The binder in this story covers a patch on a DNA-binding response regulator from Bacillota: mainly one exposed helix, along with nearby loops and the side of another helix. The patch mixes hydrophobic side chains with charged ones. The binder has 72 residues, with an acidic leading loop and two helices that face the target.

Target: MKIALCDDNEQELLHINQLLEEYFSISEDKIKVSSFASSIELLAQLESGRHFDVFLLDVIMPVLNGIELATEIRSRDQVGKIIFLTTSSEFAVDSYAVGAFNYLIKPLQKDKLFSVLEKACSDIRSDLQQYLVVKAHGNLSKVFLHELIYLEVIGRSLYFHQKGGIVIESTSTISQVEAVLLKDKRFLKTHRSYIVNLDYIKSLSQDGLTMTSDLFIPVSRNAFKEVKQAYINYSFRVED

Starting binder: QDDDDDDDDDDDDDDDFGNGNSKLARVLRLFFRLLRRFLERHPGSDDDETRKELYRILREMLRAFREVLSQQ

Structure prediction before any mutation:
Amino acid sequence: MKIALCDDNEQELLHINQLLEEYFSISEDKIKVSSFASSIELLAQLESGRHFDVFLLDVIMPVLNGIELATEIRSRDQVGKIIFLTTSSEFAVDSYAVGAFNYLIKPLQKDKLFSVLEKACSDIRSDLQQYLVVKAHGNLSKVFLHELIYLEVIGRSLYFHQKGGIVIESTSTISQVEAVLLKDKRFLKTHRSYIVNLDYIKSLSQDGLTMTSDLFIPVSRNAFKEVKQAYINYSFRVED
Amino acid sequence: QDDDDDDDDDDDDDDDFGNGNSKLARVLRLFFRLLRRFLERHPGSDDDETRKELYRILREMLRAFREVLSQQ
């Protein structure tokens, strides 16, 4: 479990780090915290290839505020849990628009912070254990749902495109696979030949989807409106 | 030994030199995009607040860039 903490106030960084260390002493998870006094420093680490599971972000920061930082994070990572820790309640609606997991007002109450962290960690643990079993080359293979970017149908074969460029070719039936994937809110059938994980969409245009791997997946003109609405509902969670 | 893929923390992409997607190239493109956004918000402005904010941005970019270089 990797946590990024970003706050331009050094006293707040120290205080929150002390609370996090206390949480980690009682947590079942192995946790690493990286602290950043600058939004630019955090973004540079993401661009260099570093990965974080949880982002603890202040909102009121110079140069790039926490909402702008979260927008930049979301252009790269739809999965990470974003928790805002801030003195201001006025950005709560904006936090919802970037798909924040939670929004906490300073001064932080220990019990509230620990409850939110436990919920975030529990969700991450649950997501990591979700998988389907597929038939590949006479063997059974696990495809973990959080690693699955998209499913492609070519002829009689299913191609499971996973994180890290890993592809499993399977002869499993499409109906069994659809029954599992489409129960999960992360997955959407965008075309008769494609099921995509909404967490890995980089951008949407009227011609199709650009995935975080820069792969383009076409969307038919008839399906575009429904795909766009599903992506918006999943990504922005405007209603409570 | 963990069978998980935990060894990516020390991943040095030393075989990607000359690729347009190197770590340093991606970080520099991020910095230029952030600078362009700043300039668009402050067109022709030369007041003390704009200068202080620009200096802060550049200082933070230099620090971040040095940190990325030290990870090579």

Every structure and binding change here comes from a computational model, and none has been measured. Replacements are always in the binder, and each design is built from, and compared with, the best design so far.

What do F31Y and E67R do? The binder's F31 rests on the target's I40 and A44, while E67 only grazes Q45.

Prediction: The design is far less likely to bind, and the model finds no reliable pose. Tyrosine's hydroxyl may suit that hydrophobic spot poorly, though either replacement could be responsible.

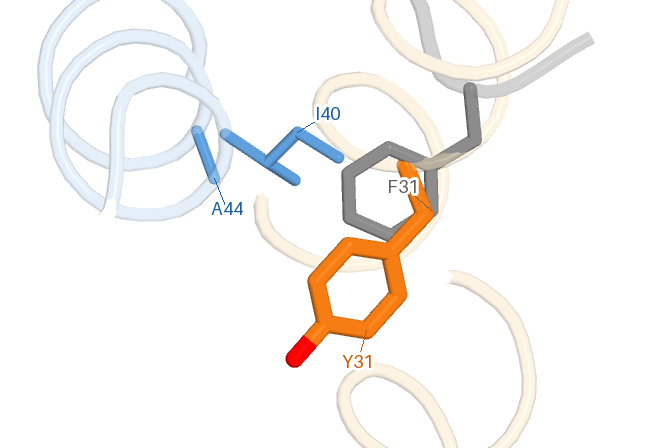
F31Y overlaid on the earlier pose near target I40 and A44, with the old side chain gray, the new one orange and target residues blue. Dashes in these pictures mark polar contacts in a single prediction; the text goes by what most predictions agree on, which may be fewer bonds.

How about K23I with M61E? K23 lies against the target's S48, and M61 against its I40.

Prediction: Binding is predicted to be much worse, with no convincing placement. Pressing a charged glutamate against I40 is a plausible cost.

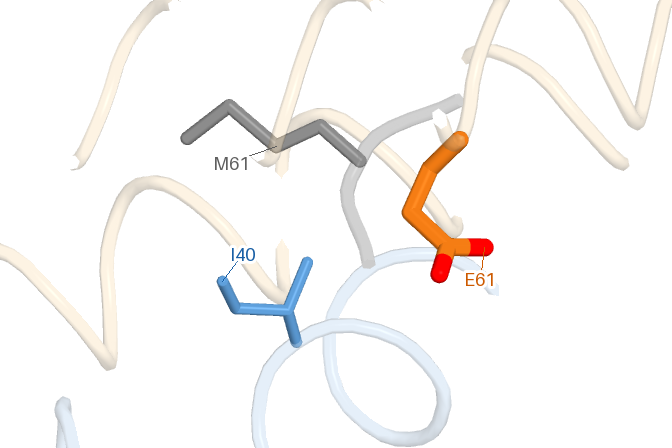
M61E overlaid on the earlier pose beside target I40.

What follows from R33Y and Q71K? R33 forms a salt bridge with the target's E72, close to its positive R76. Q71 hydrogen-bonds to the target's Q45.

Prediction: By the model, binding becomes far less likely, and the pose is uncertain. Tyrosine cannot form the salt bridge, which may be part of the reason.

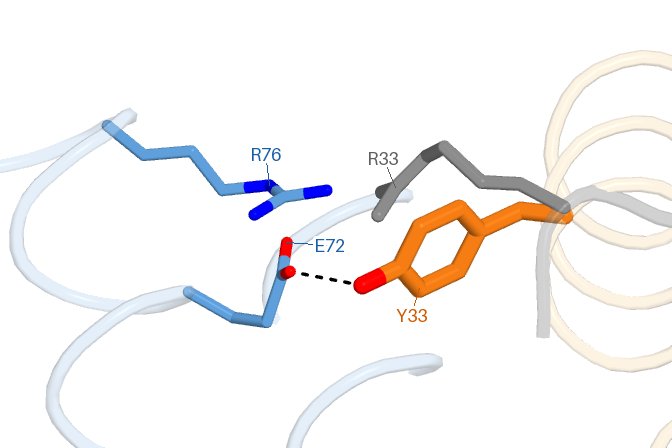
R33Y with target E72 and R76.

What if D9F, R33E and A64S come together? D9, in the loop, has no lasting target contact. R33 pairs with the target's E72, and A64 sits against its I40 and E41.

Prediction: This design is predicted to bind worse. Neither F9 nor E33 holds a contact, and S64 keeps E41 but loses I40. The binder's R56 and R63 also stop packing on V63 and E41, respectively. Turning an acid toward E72 and a hydroxyl toward I40 could both hurt.

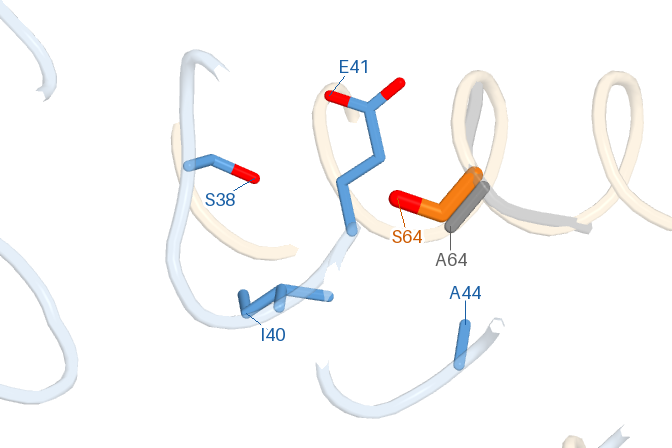
A64S with target S38, I40, E41 and A44.

And D9A with E67R? D9 stays clear of the target, and E67 only brushes its Q45.

Prediction: The model expects better binding, making this the best design so far. R67 hydrogen-bonds to the target's S35 backbone and packs on F36, despite the like charge of R50 nearby. The binder's R63 loses its salt bridge to E41. Arginine's reach probably helps, since A9 makes no steady contact, although removing a loop charge could matter too. This also points to F31Y as the likelier problem in the first design.

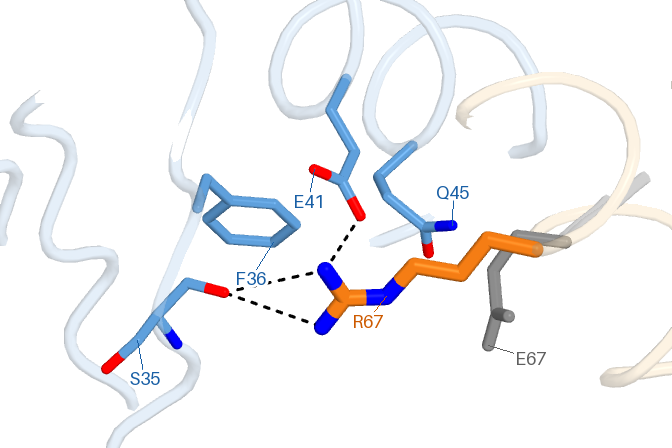
E67R with target S35, F36, E41 and Q45.

Where do R37I and R67H lead? R37 forms salt bridges with the target's E68 and E72, while R67 reaches S35 and F36.

Prediction: The design is predicted to bind far worse and has no dependable pose. Isoleucine cannot pair with acids, and histidine may be too short to stand in for arginine.

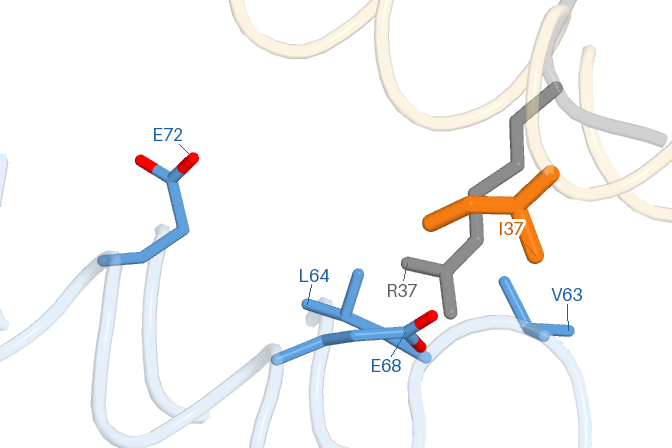
R37I with target V63, L64, E68 and E72.

What comes of R33H, E53F and Q71E? R33 pairs with the target's E72, E53 hydrogen-bonds to the V63 backbone, and Q71 to Q45.

Prediction: Binding is less likely, by the model. H33 hydrogen-bonds to E72, F53 packs on V63, and E71 forms a salt bridge with R50. The binder's R41 gains a hydrogen bond to the V63 backbone, while its L34 leaves L64. The new contacts apparently fail to repay those surrendered, but no single cause stands out.

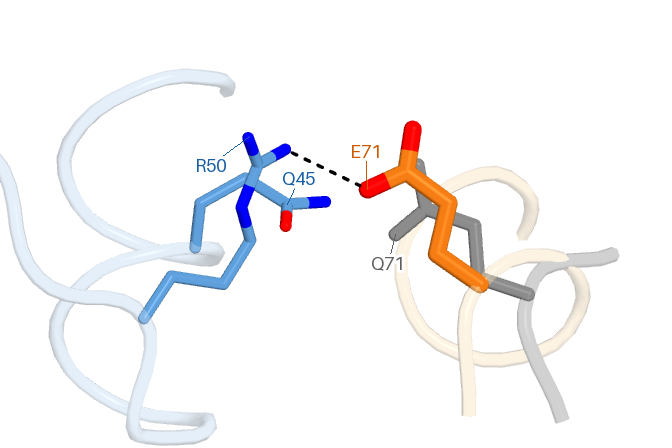
Q71E with target Q45 and R50.

How do K23R and L34N fare? K23 touches the target's S48, and L34 packs against its L64.

Prediction: Much worse binding is predicted, without a trustworthy pose. K23R preserves the charge, so suspicion falls more on putting a polar asparagine beside L64.

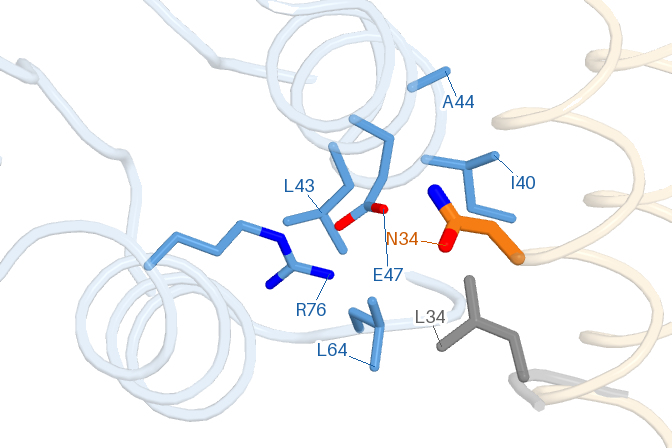
L34N overlaid on the earlier pose, with target residues including I40, L43 and L64.

What about L30Y, L34I and A64Y? L30 lies on the target's L43 and E47, L34 on L64, and A64 on I40 and E41.

Prediction: The model rates this design far less likely to bind and cannot place it with confidence. The tyrosines may crowd the interface, especially where a small alanine used to fit.

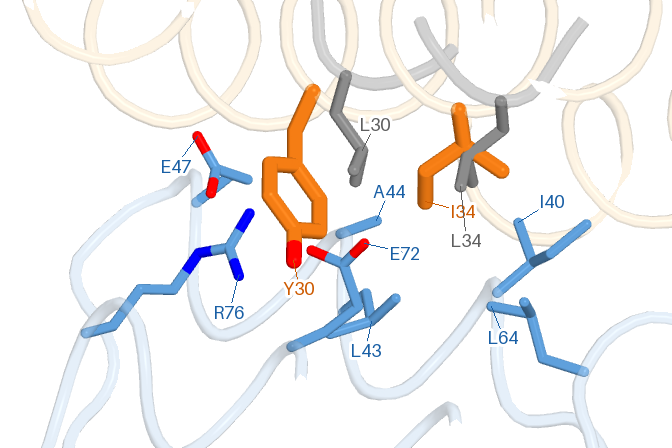
L30Y and L34I overlaid on the earlier pose, with target residues including L43, E47 and L64.

What happens with K23Q, I57M and E60Q? K23 rests on the target's S48, I57 on V63, and E60 on S38 and I40.

Prediction: This design is predicted to bind better and becomes the best design so far. All three positions keep their contacts. Q23 adds a hydrogen bond to the S48 backbone, M57 reaches I40, and Q60 reaches V63. Flexible, uncharged side chains may fit around I40 and V63 more comfortably, though the credit cannot be divided.

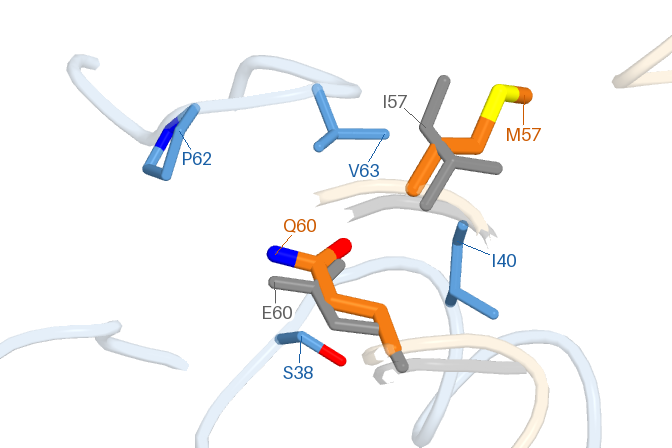
E60Q and I57M with target S38, I40, P62 and V63.

What is the effect of R26Y, E53R and R63Q? R26 hydrogen-bonds to the target's E47 backbone. E53 bonds to the backbone of V63 and packs against that residue, while R63 scarcely meets E41.

Prediction: Binding is far less likely, by the model, and no clear pose emerges. Disturbing the backbone hydrogen bonds may contribute, as may reversing the charge at 53.

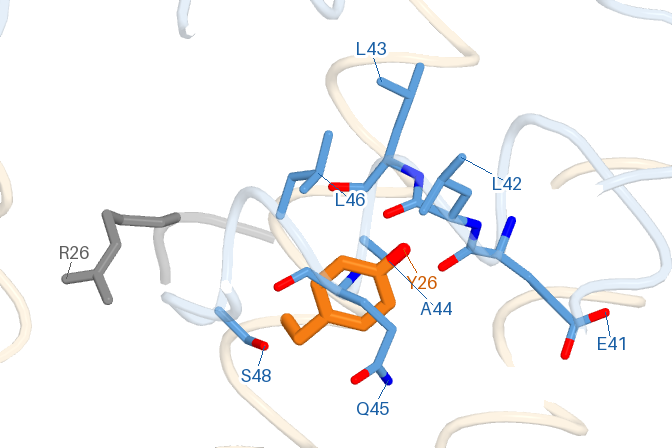
R26Y overlaid on the earlier pose, with target residues including A44, L46 and S48.

How does the binder take R26Q, L30F and F31E? R26 bonds to the target's E47 backbone, L30 covers L43 and E47, and F31 covers I40 and A44.

Prediction: It is predicted to bind far worse, with its placement unresolved. A charge on the hydrophobic I40 and A44 surface is the most obvious suspect.

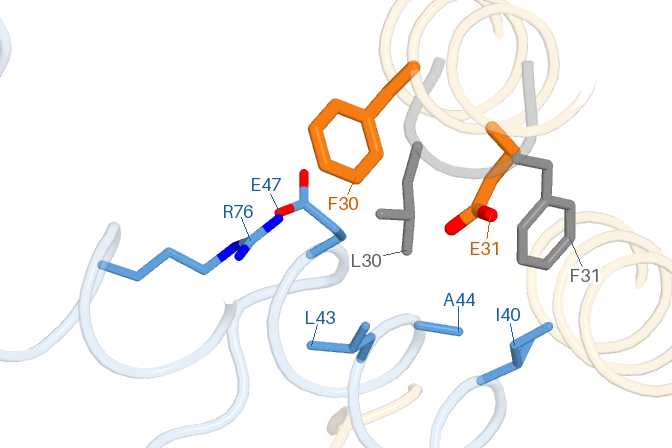
L30F and F31E overlaid on the earlier pose, with target I40, L43, A44, E47 and R76.

What do D13L, F31W and R33K bring? D13 has no steady partner, F31 packs on the target's I40 and A44, and R33 pairs with its E72.

Prediction: The model expects much worse binding. K33 keeps the salt bridge and L13 stays away, but W31 holds no steady contact. The binder's V27 loses S48, while its R63 regains the E41 salt bridge. Tryptophan may be too bulky for the place phenylalanine fills.

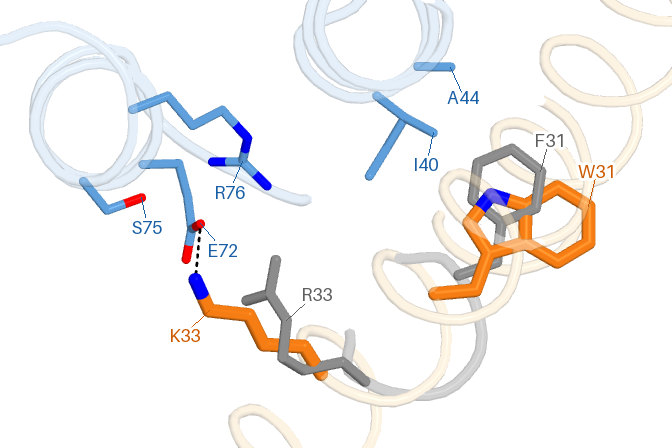
R33K and F31W with target I40, A44, E72, S75 and R76.

What about E53Q, S70A and Q71R? E53 bonds to and packs on the target's V63, S70 has no lasting contact, and Q71 hydrogen-bonds to Q45.

Prediction: Predicted binding is about the same, so these replacements are not kept. Q53 only skims V63, A70 stays out of contact, and R71 packs on R50 despite their like charges. The old hydrogen bonds seem dispensable, unless gains and losses cancel.

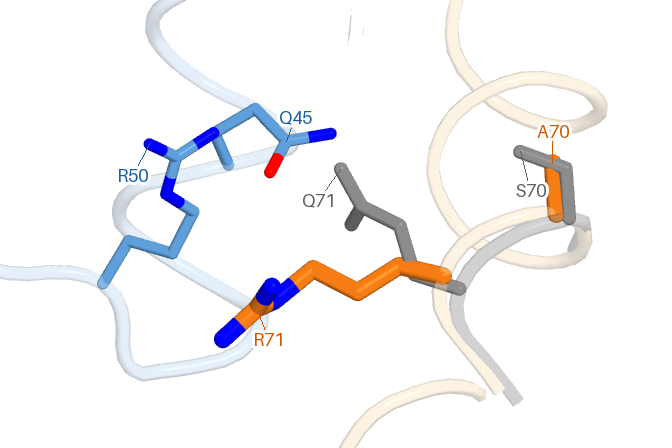
Q71R and S70A with target Q45 and R50.

How do D5Q, L34R and R67I turn out? D5 has no steady contact, and L34 lightly touches the target's I40, L64 and E72. R67 engages S35 and F36, and by now also forms a salt bridge with E41.

Prediction: The design is far less likely to bind, by the model, and lacks a credible pose. Isoleucine cannot make R67's polar contacts, and arginine at 34 brings bulk and charge to a partly hydrophobic spot.

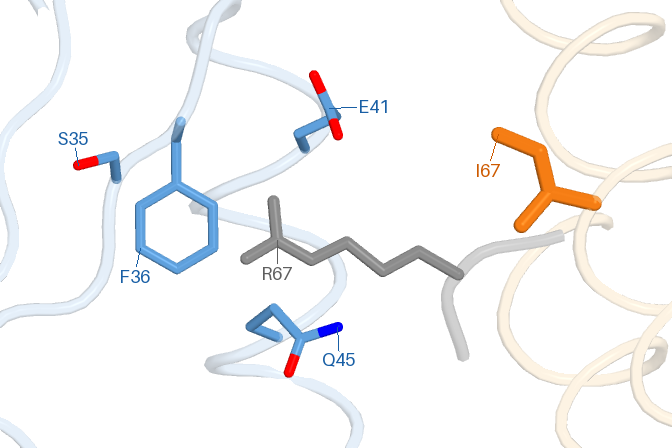
R67I overlaid on the earlier pose, with target S35, F36, E41 and Q45.

The best design overall carries D9A, K23Q, I57M, E60Q and E67R. It is predicted to bind far better than the starting binder, with a confidently modelled interface.

Final binder: QDDDDDDDADDDDDDDFGNGNSQLARVLRLFFRLLRRFLERHPGSDDDETRKELYRMLRQMLRAFRRVLSQQ

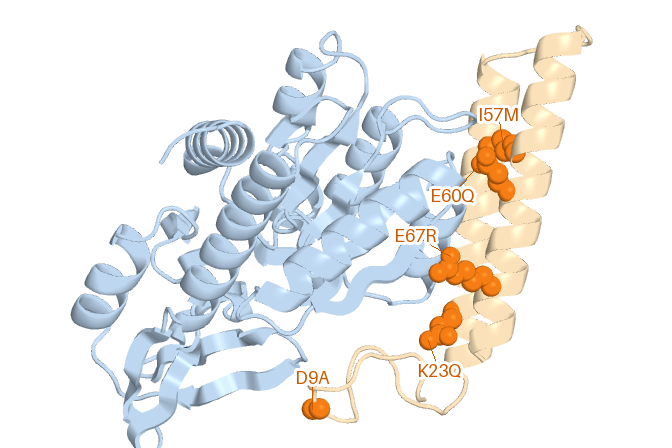
The final complex, with the target pale blue, the binder pale orange and side chains that differ from the start as orange spheres.

So what does this target want? The predictions favor close hydrophobic cover over its I40, L43, A44 and V63, supplied by the binder's V27, L30, F31, M57, M61 and a small A64, with an uncharged Q60 alongside and leucine kept at 34. Around that core, they favor arginines at binder positions 33, 37 and 41 facing the target's E68 and E72, and another at 67 reaching S35, F36 and E41. The binder's Q23 and R26 add hydrogen bonds to the target's backbone, while positions 53 and 71 look more negotiable.

Because replacements always come in groups, the warnings are inferences. The predictions argue against putting charges or polar groups at binder positions 31, 34, 61 and 64, fitting larger rings at 30, 31 and 64, and giving up the positive charges that face the target's acidic edge.